# Binder edits against the archaeal UPF0212 protein EF808_07920

Target, UPF0212 protein EF808_07920: MNYLVVLEVPVVLRNVGTRDDAANIAISQVGKKLKRVNLEYVKIDIGASQCPMCSGLFSSAFVVGKMGLVGVYLTMKVFNAENEKHAENIAKSSIGRALKDVPLKTYDIERLKE

Starting minibinder: SSKIKKKLKLLKEEFEAVIKELQKLLLKLEELYKKEEENEEEEEEGEGSEEEIKKEEKKLLKKFFELLSKLIKVLKKYAKAEEEEEN

All structures and binding outcomes here are computer predictions, not measurements.

## Leu68→Met and Leu71→Lys

The first candidate, with Leu68→Met and Leu71→Lys in binder helix 2, was predicted to destabilize the complex and was dropped. Met68 preserved leucine's contacts with target Ser60 and Phe62. Lys71 still touched target Phe58 and hydrogen-bonded to the Ser59 backbone, but lost Phe62, suggesting that a charged side chain suited this aromatic patch poorly.

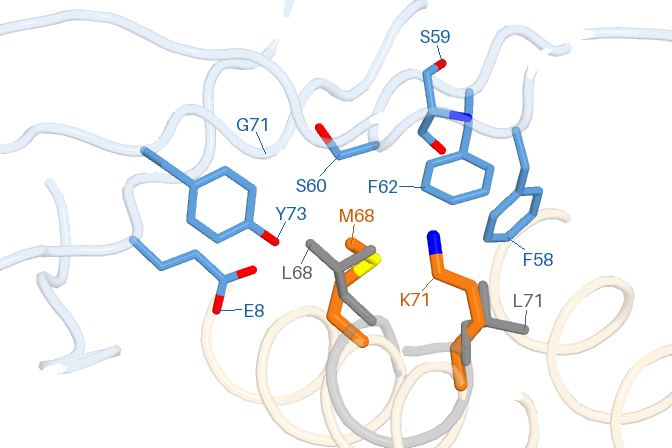
Leu68→Met and Leu71→Lys (old side chains gray, new ones orange) with target Phe58, Ser59, Ser60 and Phe62 (blue). Only one of the repeated predictions is pictured each time, with dashes for its possible hydrogen bonds; only those that persist from model to model count as bonds in the text.

## Glu36→Asn and Phe64→Tyr

With Glu36→Asn in helix 1 and Phe64→Tyr in helix 2, the modelled interface deteriorated sharply, and no reliable pose emerged. Asparagine lacked the charge for Glu36's salt bridge to target Arg14. Tyrosine added a hydroxyl where Phe64 had rested on nonpolar target Pro10, Phe62, Leu69, Val70 and Gly71. Either edit could have been responsible.

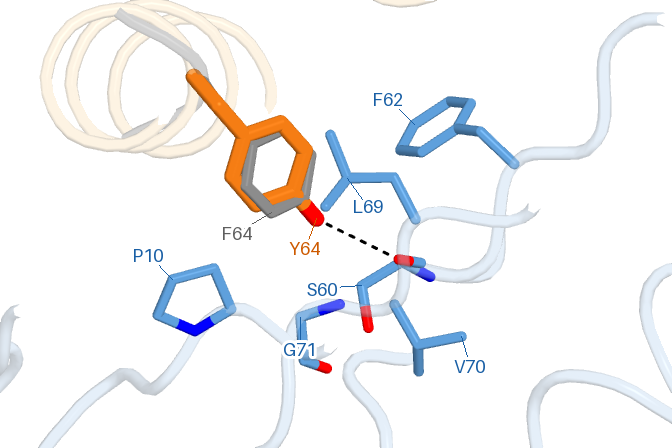
Phe64→Tyr with target Pro10, Phe62 and Leu69.

## Phe64→Met and Leu68→Ile

Pairing Phe64→Met with Leu68→Ile had a strongly negative predicted effect. The binder could not be placed with confidence, leaving the new contacts unknown. Both edits preserved hydrophobicity, so side-chain shape may have mattered around target Phe62, which both original residues touched.

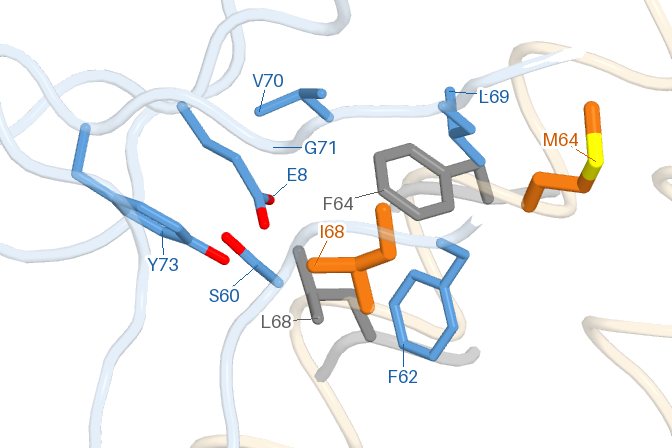
Phe64→Met and Leu68→Ile with target Ser60, Phe62 and Leu69.

## Glu30→Trp, Leu61→Tyr and Phe65→Asp

Glu30→Trp, Leu61→Tyr and Phe65→Asp were together predicted to destabilize the complex greatly, leaving its pose uncertain. Large rings replaced the side chains that had met target Met67 (Glu30) and Pro10, Val12 and Pro103 (Leu61). Asp65 put a negative charge where phenylalanine had covered the target's prolines and Glu8, plausibly repelling the latter.

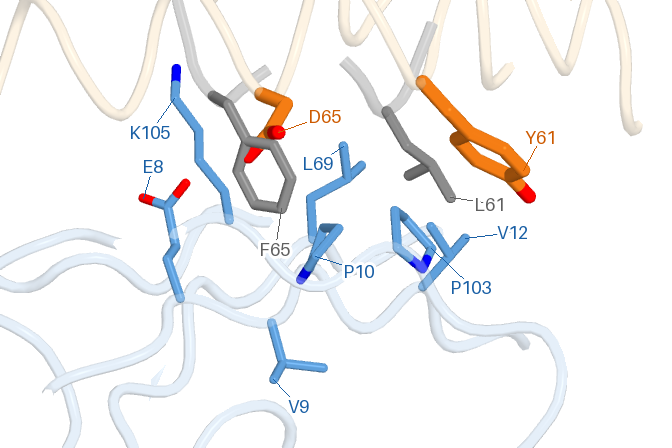
Leu61→Tyr and Phe65→Asp with target Glu8, Pro10, Val12 and Pro103.

## Leu25→Ile, Glu30→Pro and Phe64→Ile

The modelled interface deteriorated severely under Leu25→Ile, Glu30→Pro and Phe64→Ile, again without a dependable pose. Leu25 had only grazed target Leu69. Likelier causes were proline, which can disrupt a helix, and the loss of Phe64's broad ring.

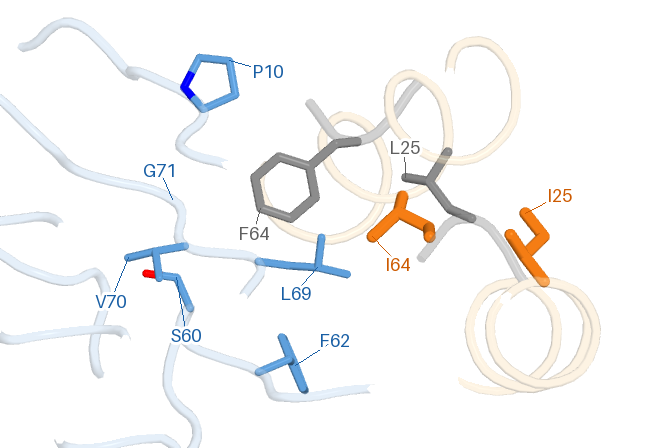
Leu25→Ile and Phe64→Ile with target Pro10, Phe62 and Leu69.

## Gln23→Leu and Ser69→Ala

Gln23→Leu in helix 1 and Ser69→Ala in helix 2 left predicted stability about the same, so the starting design remained the best so far. Leu23 lost glutamine's contact with target Val64. Ala69 settled against target Tyr107, whereas serine had brushed Lys105. These small changes may have offset each other.

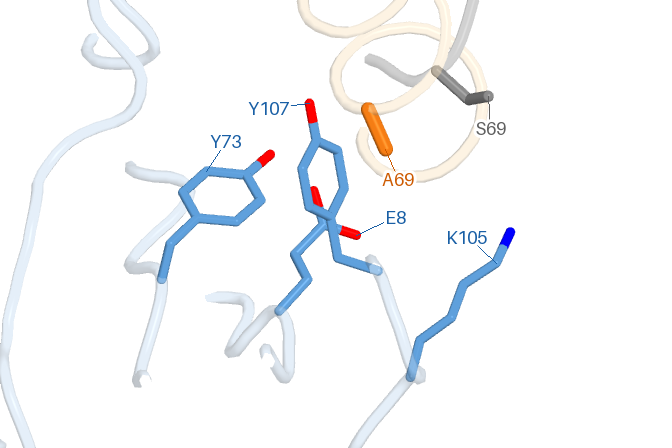
Ser69→Ala with target Lys105 and Tyr107.

## Leu27→Trp, Glu30→Ile and Leu61→Tyr

The predicted effect of Leu27→Trp, Glu30→Ile and Leu61→Tyr was strongly negative. Trp27 and Tyr61 retained the leucines' partners, and Ile30 reached target Val64 as well as Met67. Binder Glu37 took over the salt bridge to target Arg14 from Glu36, and binder Phe15 lost target Cys51. These contacts did not readily explain so large a decline.

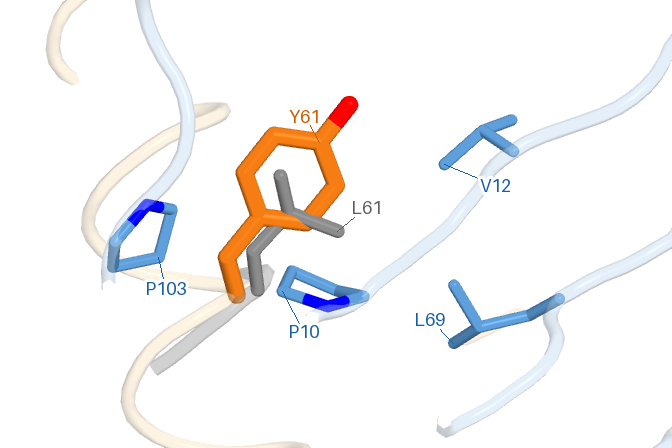
Leu61→Tyr with target Pro10, Val12 and Pro103.

## Lys12→Leu, Leu61→Phe and Lys62→Ser

A candidate carrying Lys12→Leu, Leu61→Phe and Lys62→Ser was predicted to destabilize the complex substantially. Leu12 stayed on target Met53 and Phe61 kept leucine's partners, but the shorter Ser62 no longer reached target Pro103. Binder Glu36 also lost its salt bridge. Rings at position 61 had repeatedly accompanied declines, hinting at limited room, although none was tested alone.

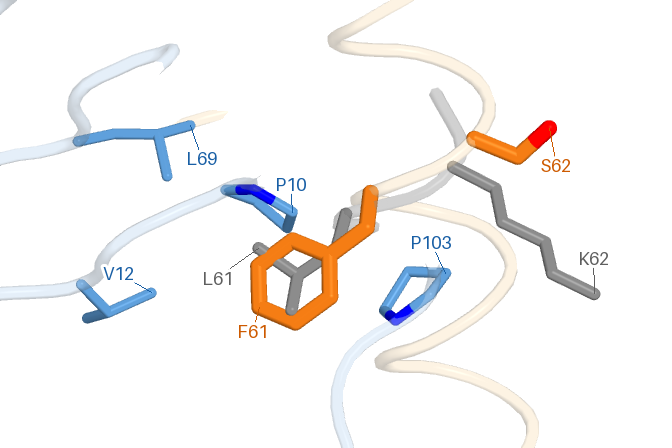
Leu61→Phe and Lys62→Ser with target Pro10, Val12 and Pro103.

## Gln23→Asn and Leu75→Tyr

After Gln23→Asn and Leu75→Tyr, the modelled interface deteriorated drastically and no trustworthy pose remained. Gln23 had touched target Val64, while Leu75 in helix 2 had lain against target Cys51 and Phe58. Tyrosine may have been too bulky or polar there.

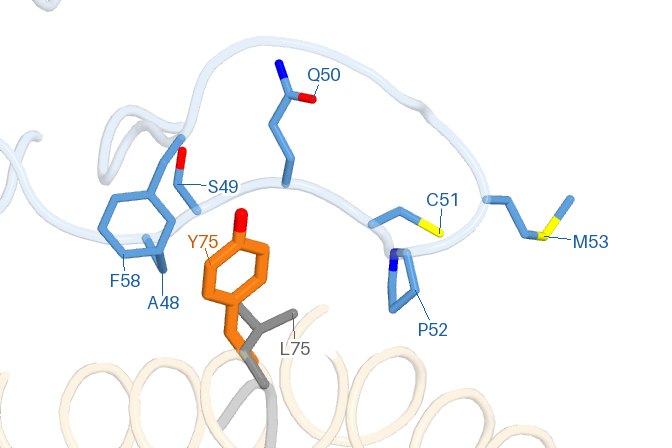
Leu75→Tyr with target Cys51, Met53 and Phe58.

## Leu25→Phe and Phe65→Ile

Leu25→Phe with Phe65→Ile had an essentially neutral predicted effect and was not retained. Phe25 made no lasting target contact. Ile65 lost target Val9 but kept Glu8, Pro10, Pro103 and Lys105, suggesting that this site did not require an aromatic ring. Binder Lys76 gained a hydrogen bond to target Tyr107.

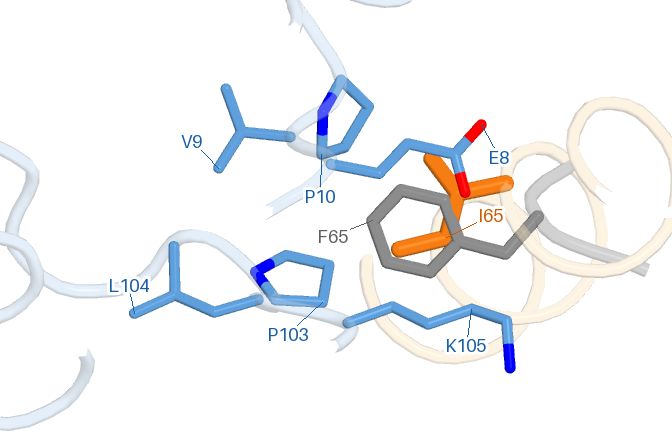
Phe65→Ile with target Glu8, Pro10, Pro103 and Lys105.

## Leu27→Tyr and Phe64→Leu

Leu27→Tyr and Phe64→Leu were predicted to destabilize the complex. Tyr27 only skimmed target Val64, and of phenylalanine's partners Leu64 kept just target Leu69. The binder shifted, its Leu26 leaving target Phe62. Leucine probably could not span the surface that the ring had covered.

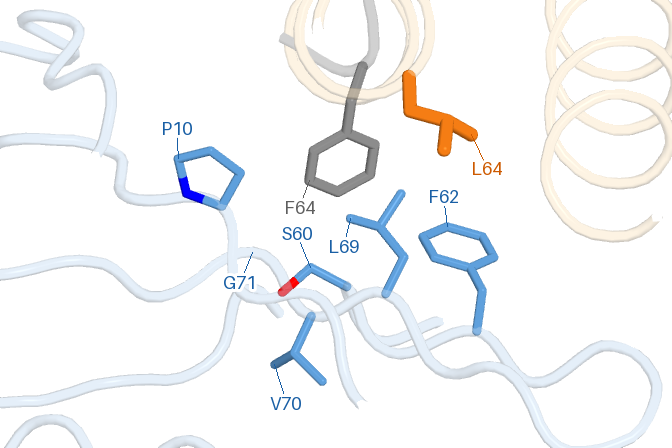
Phe64→Leu with target Pro10, Phe62, Leu69 and Gly71.

## Glu37→Asp and Lys58→Tyr

With Glu37→Asp in helix 1 and Lys58→Tyr in helix 2, the modelled interface improved, making this candidate the best design so far. Neither original residue had held a steady target contact. Asp37 replaced binder Glu36 in the salt bridge to target Arg14, while Tyr58 lay against the target loop of Asp101, Val102 and Pro103. Rings pack well on proline, so the added surface plausibly helped, though the edits were not separated.

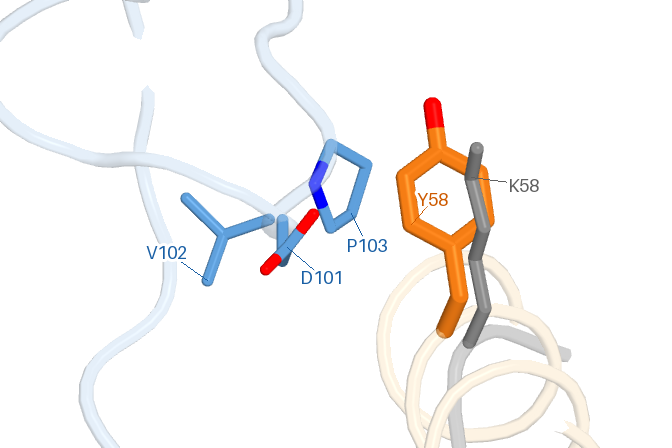
Lys58→Tyr with target Asp101, Val102 and Pro103.

## Leu25→Ile and Leu26→Glu

Added to that design, Leu25→Ile and Leu26→Glu in helix 1 had a strongly negative predicted effect. Position 25 remained marginal. Glu26 lost target Met67 and Gly68 and placed a charge against Phe62, Val64 and Leu69, probably at a high cost in lost hydration. Binder Leu68 and Leu71 also parted from target Phe62.

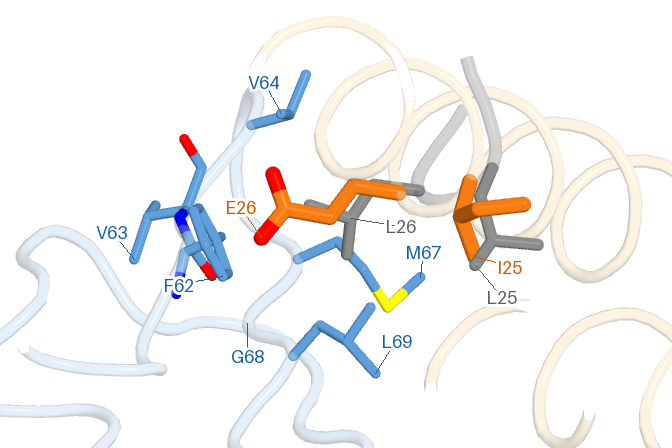
Leu25→Ile and Leu26→Glu with target Phe62, Val64 and Leu69.

## Leu27→Pro and Ser69→Tyr

The modelled interface deteriorated with Leu27→Pro and Ser69→Tyr. Tyr69 engaged target Glu8 and Lys105 more fully than serine had, but Pro27 lost target Val64. The pose moved, and binder Leu22 and Leu26 left target Phe62, consistent with proline distorting helix 1.

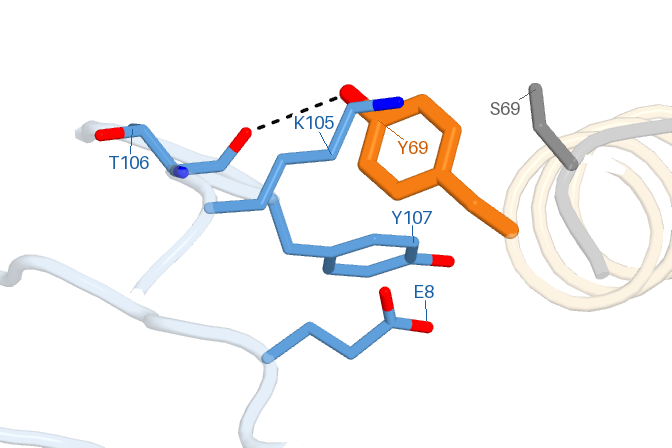
Ser69→Tyr with target Glu8 and Lys105.

## Leu26→Ile, Glu30→Asp and Phe65→Leu

Leu26→Ile, Glu30→Asp and Phe65→Leu were predicted to stabilize the complex, and all were carried forward in the new best design so far. Each kept its main target partners: Ile26 lost only Gly68, Asp30 stayed on Met67, and Leu65 lost only Leu104. Binder Leu29 and Ile72 gained target Leu69 and Phe58, respectively. The more compact set may have let the helices seat better, but no single edit could be credited.

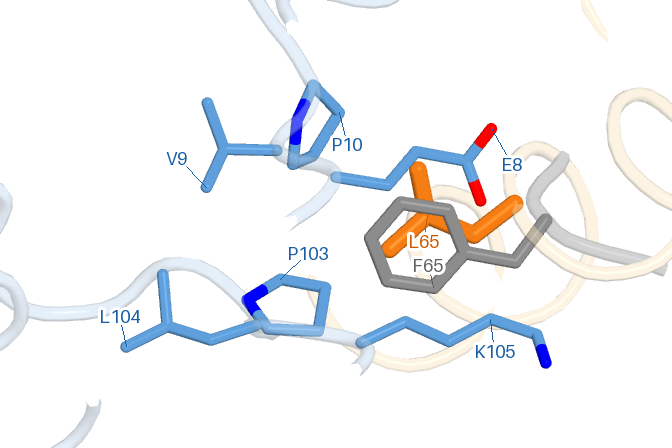
Phe65→Leu with target Glu8, Val9, Pro10, Pro103 and Lys105.

## Tyr33→Arg and Tyr58→Asp

The predicted effect of Tyr33→Arg and Tyr58→Asp was negative, and both tyrosines were kept. Arg33 still touched target Val12, Arg14 and Met67 and added a backbone hydrogen bond to Arg14, but brought like charges together. Asp58 lost target Asp101 and Val102 and scarcely reached Pro103. Repulsion and lost packing could each have contributed.

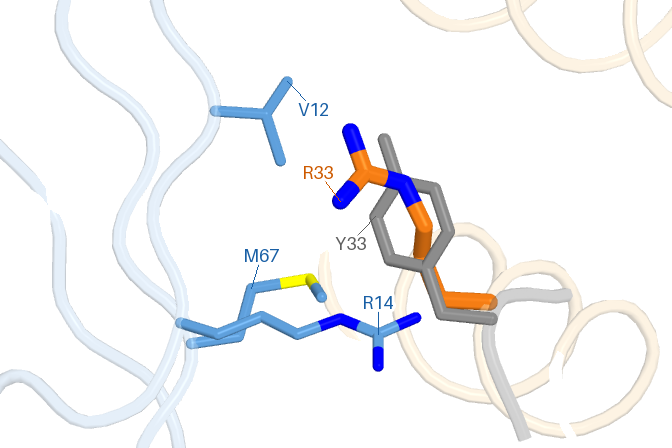
Tyr33→Arg with target Val12, Arg14 and Met67.

## Lys12→Arg and Lys34→Asn

Lys12→Arg and Lys34→Asn, both in helix 1, left the modelled interface comparable to that of the best design so far and were set aside. Arg12 kept lysine's packing on target Met53 and added a hydrogen bond to its backbone. Asn34 brushed target Arg14, where lysine had made no steady contact. Neither addition brought an evident benefit.

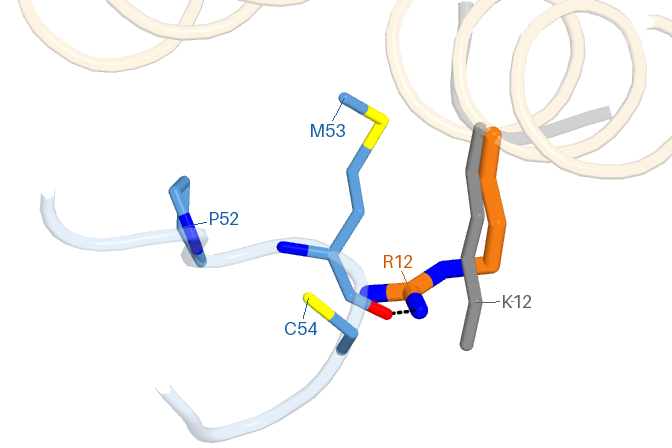
Lys12→Arg with target Pro52, Met53 and Cys54.

## Lys12→Arg and Leu25→Val

Combining Lys12→Arg with Leu25→Val made little predicted difference, and neither was adopted. Arg12 touched target Met53 without the hydrogen bond, and Val25 lost leucine's faint contact with target Leu69. Gains and losses elsewhere appeared to balance.

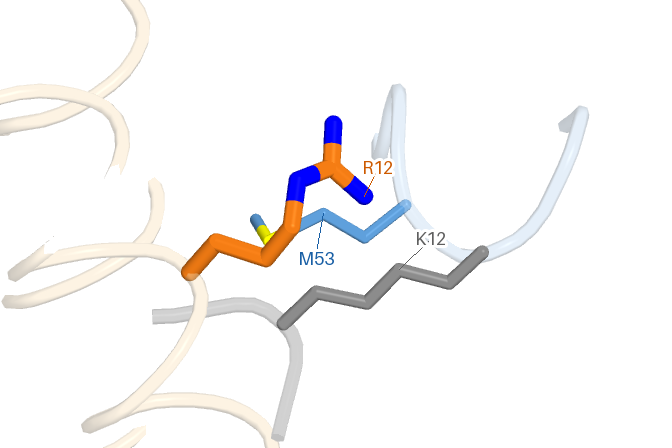
Lys12→Arg with target Met53.

## Val74→Ala and Leu75→Met

For Val74→Ala and Leu75→Met in helix 2, the predicted effect was negligible, and the best design so far stood. Ala74 nearly lost valine's contact with target Met53. The flexible Met75 kept target Cys51, Met53 and Phe58 and added Pro52, perhaps compensating.

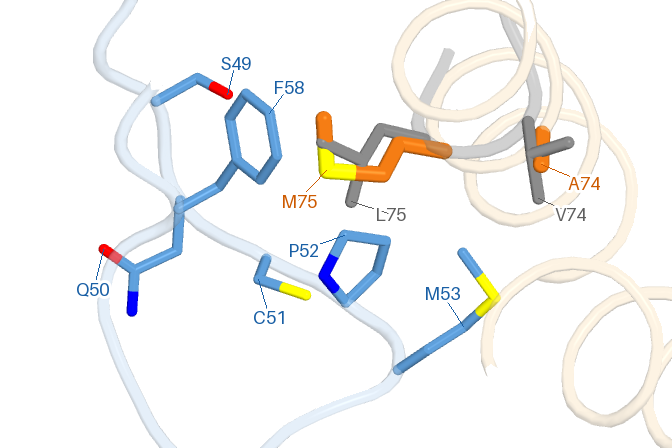
Val74→Ala and Leu75→Met with target Cys51, Pro52, Met53 and Phe58.

## Final design and the target's preferences

The best design overall carried Leu26→Ile, Glu30→Asp, Glu37→Asp, Lys58→Tyr and Phe65→Leu. Its interface was confidently modelled, and it was predicted to form a far more stable complex than the starting design.

Final minibinder: SSKIKKKLKLLKEEFEAVIKELQKLILKLDELYKKEDENEEEEEEGEGSEEEIKKEEYKLLKKFLELLSKLIKVLKKYAKAEEEEEN

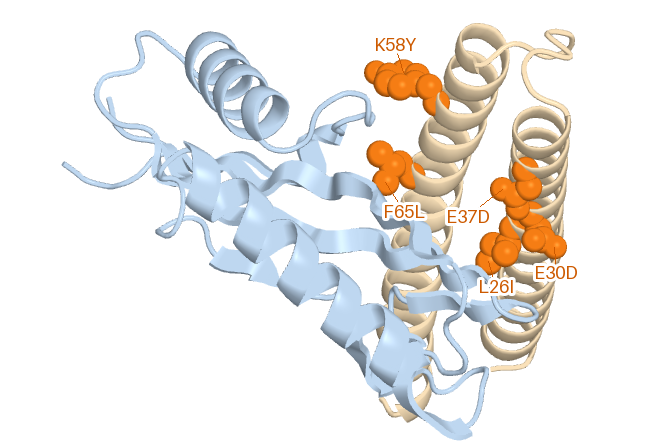
The final complex, with the target pale blue, the binder pale orange and side chains that differ from the start as orange spheres.

Because edits always came in groups, preferences at individual positions remained inferences. The predictions favored a hydrophobic center over target Pro10, Phe62 and Leu69, built from binder Phe64, aliphatic residues at 26 and 65, and leucines at 61, 68 and 71. At one end, they favored binder Tyr58 on the target loop around Pro103, with Tyr33 and an acid such as Asp37 beside target Arg14. At the other, binder Phe15, Tyr78 and leucine or methionine at 75 covered the patch formed by target Cys51, Pro52, Met53 and Phe58. Binder positions 12 and 25 appeared tolerant.

The predictions argued against replacing binder Phe64, introducing charges at 26, 65 or 71, placing rings at 27, 61 or 75, putting proline within helix 1, and bringing a positive charge close to target Arg14.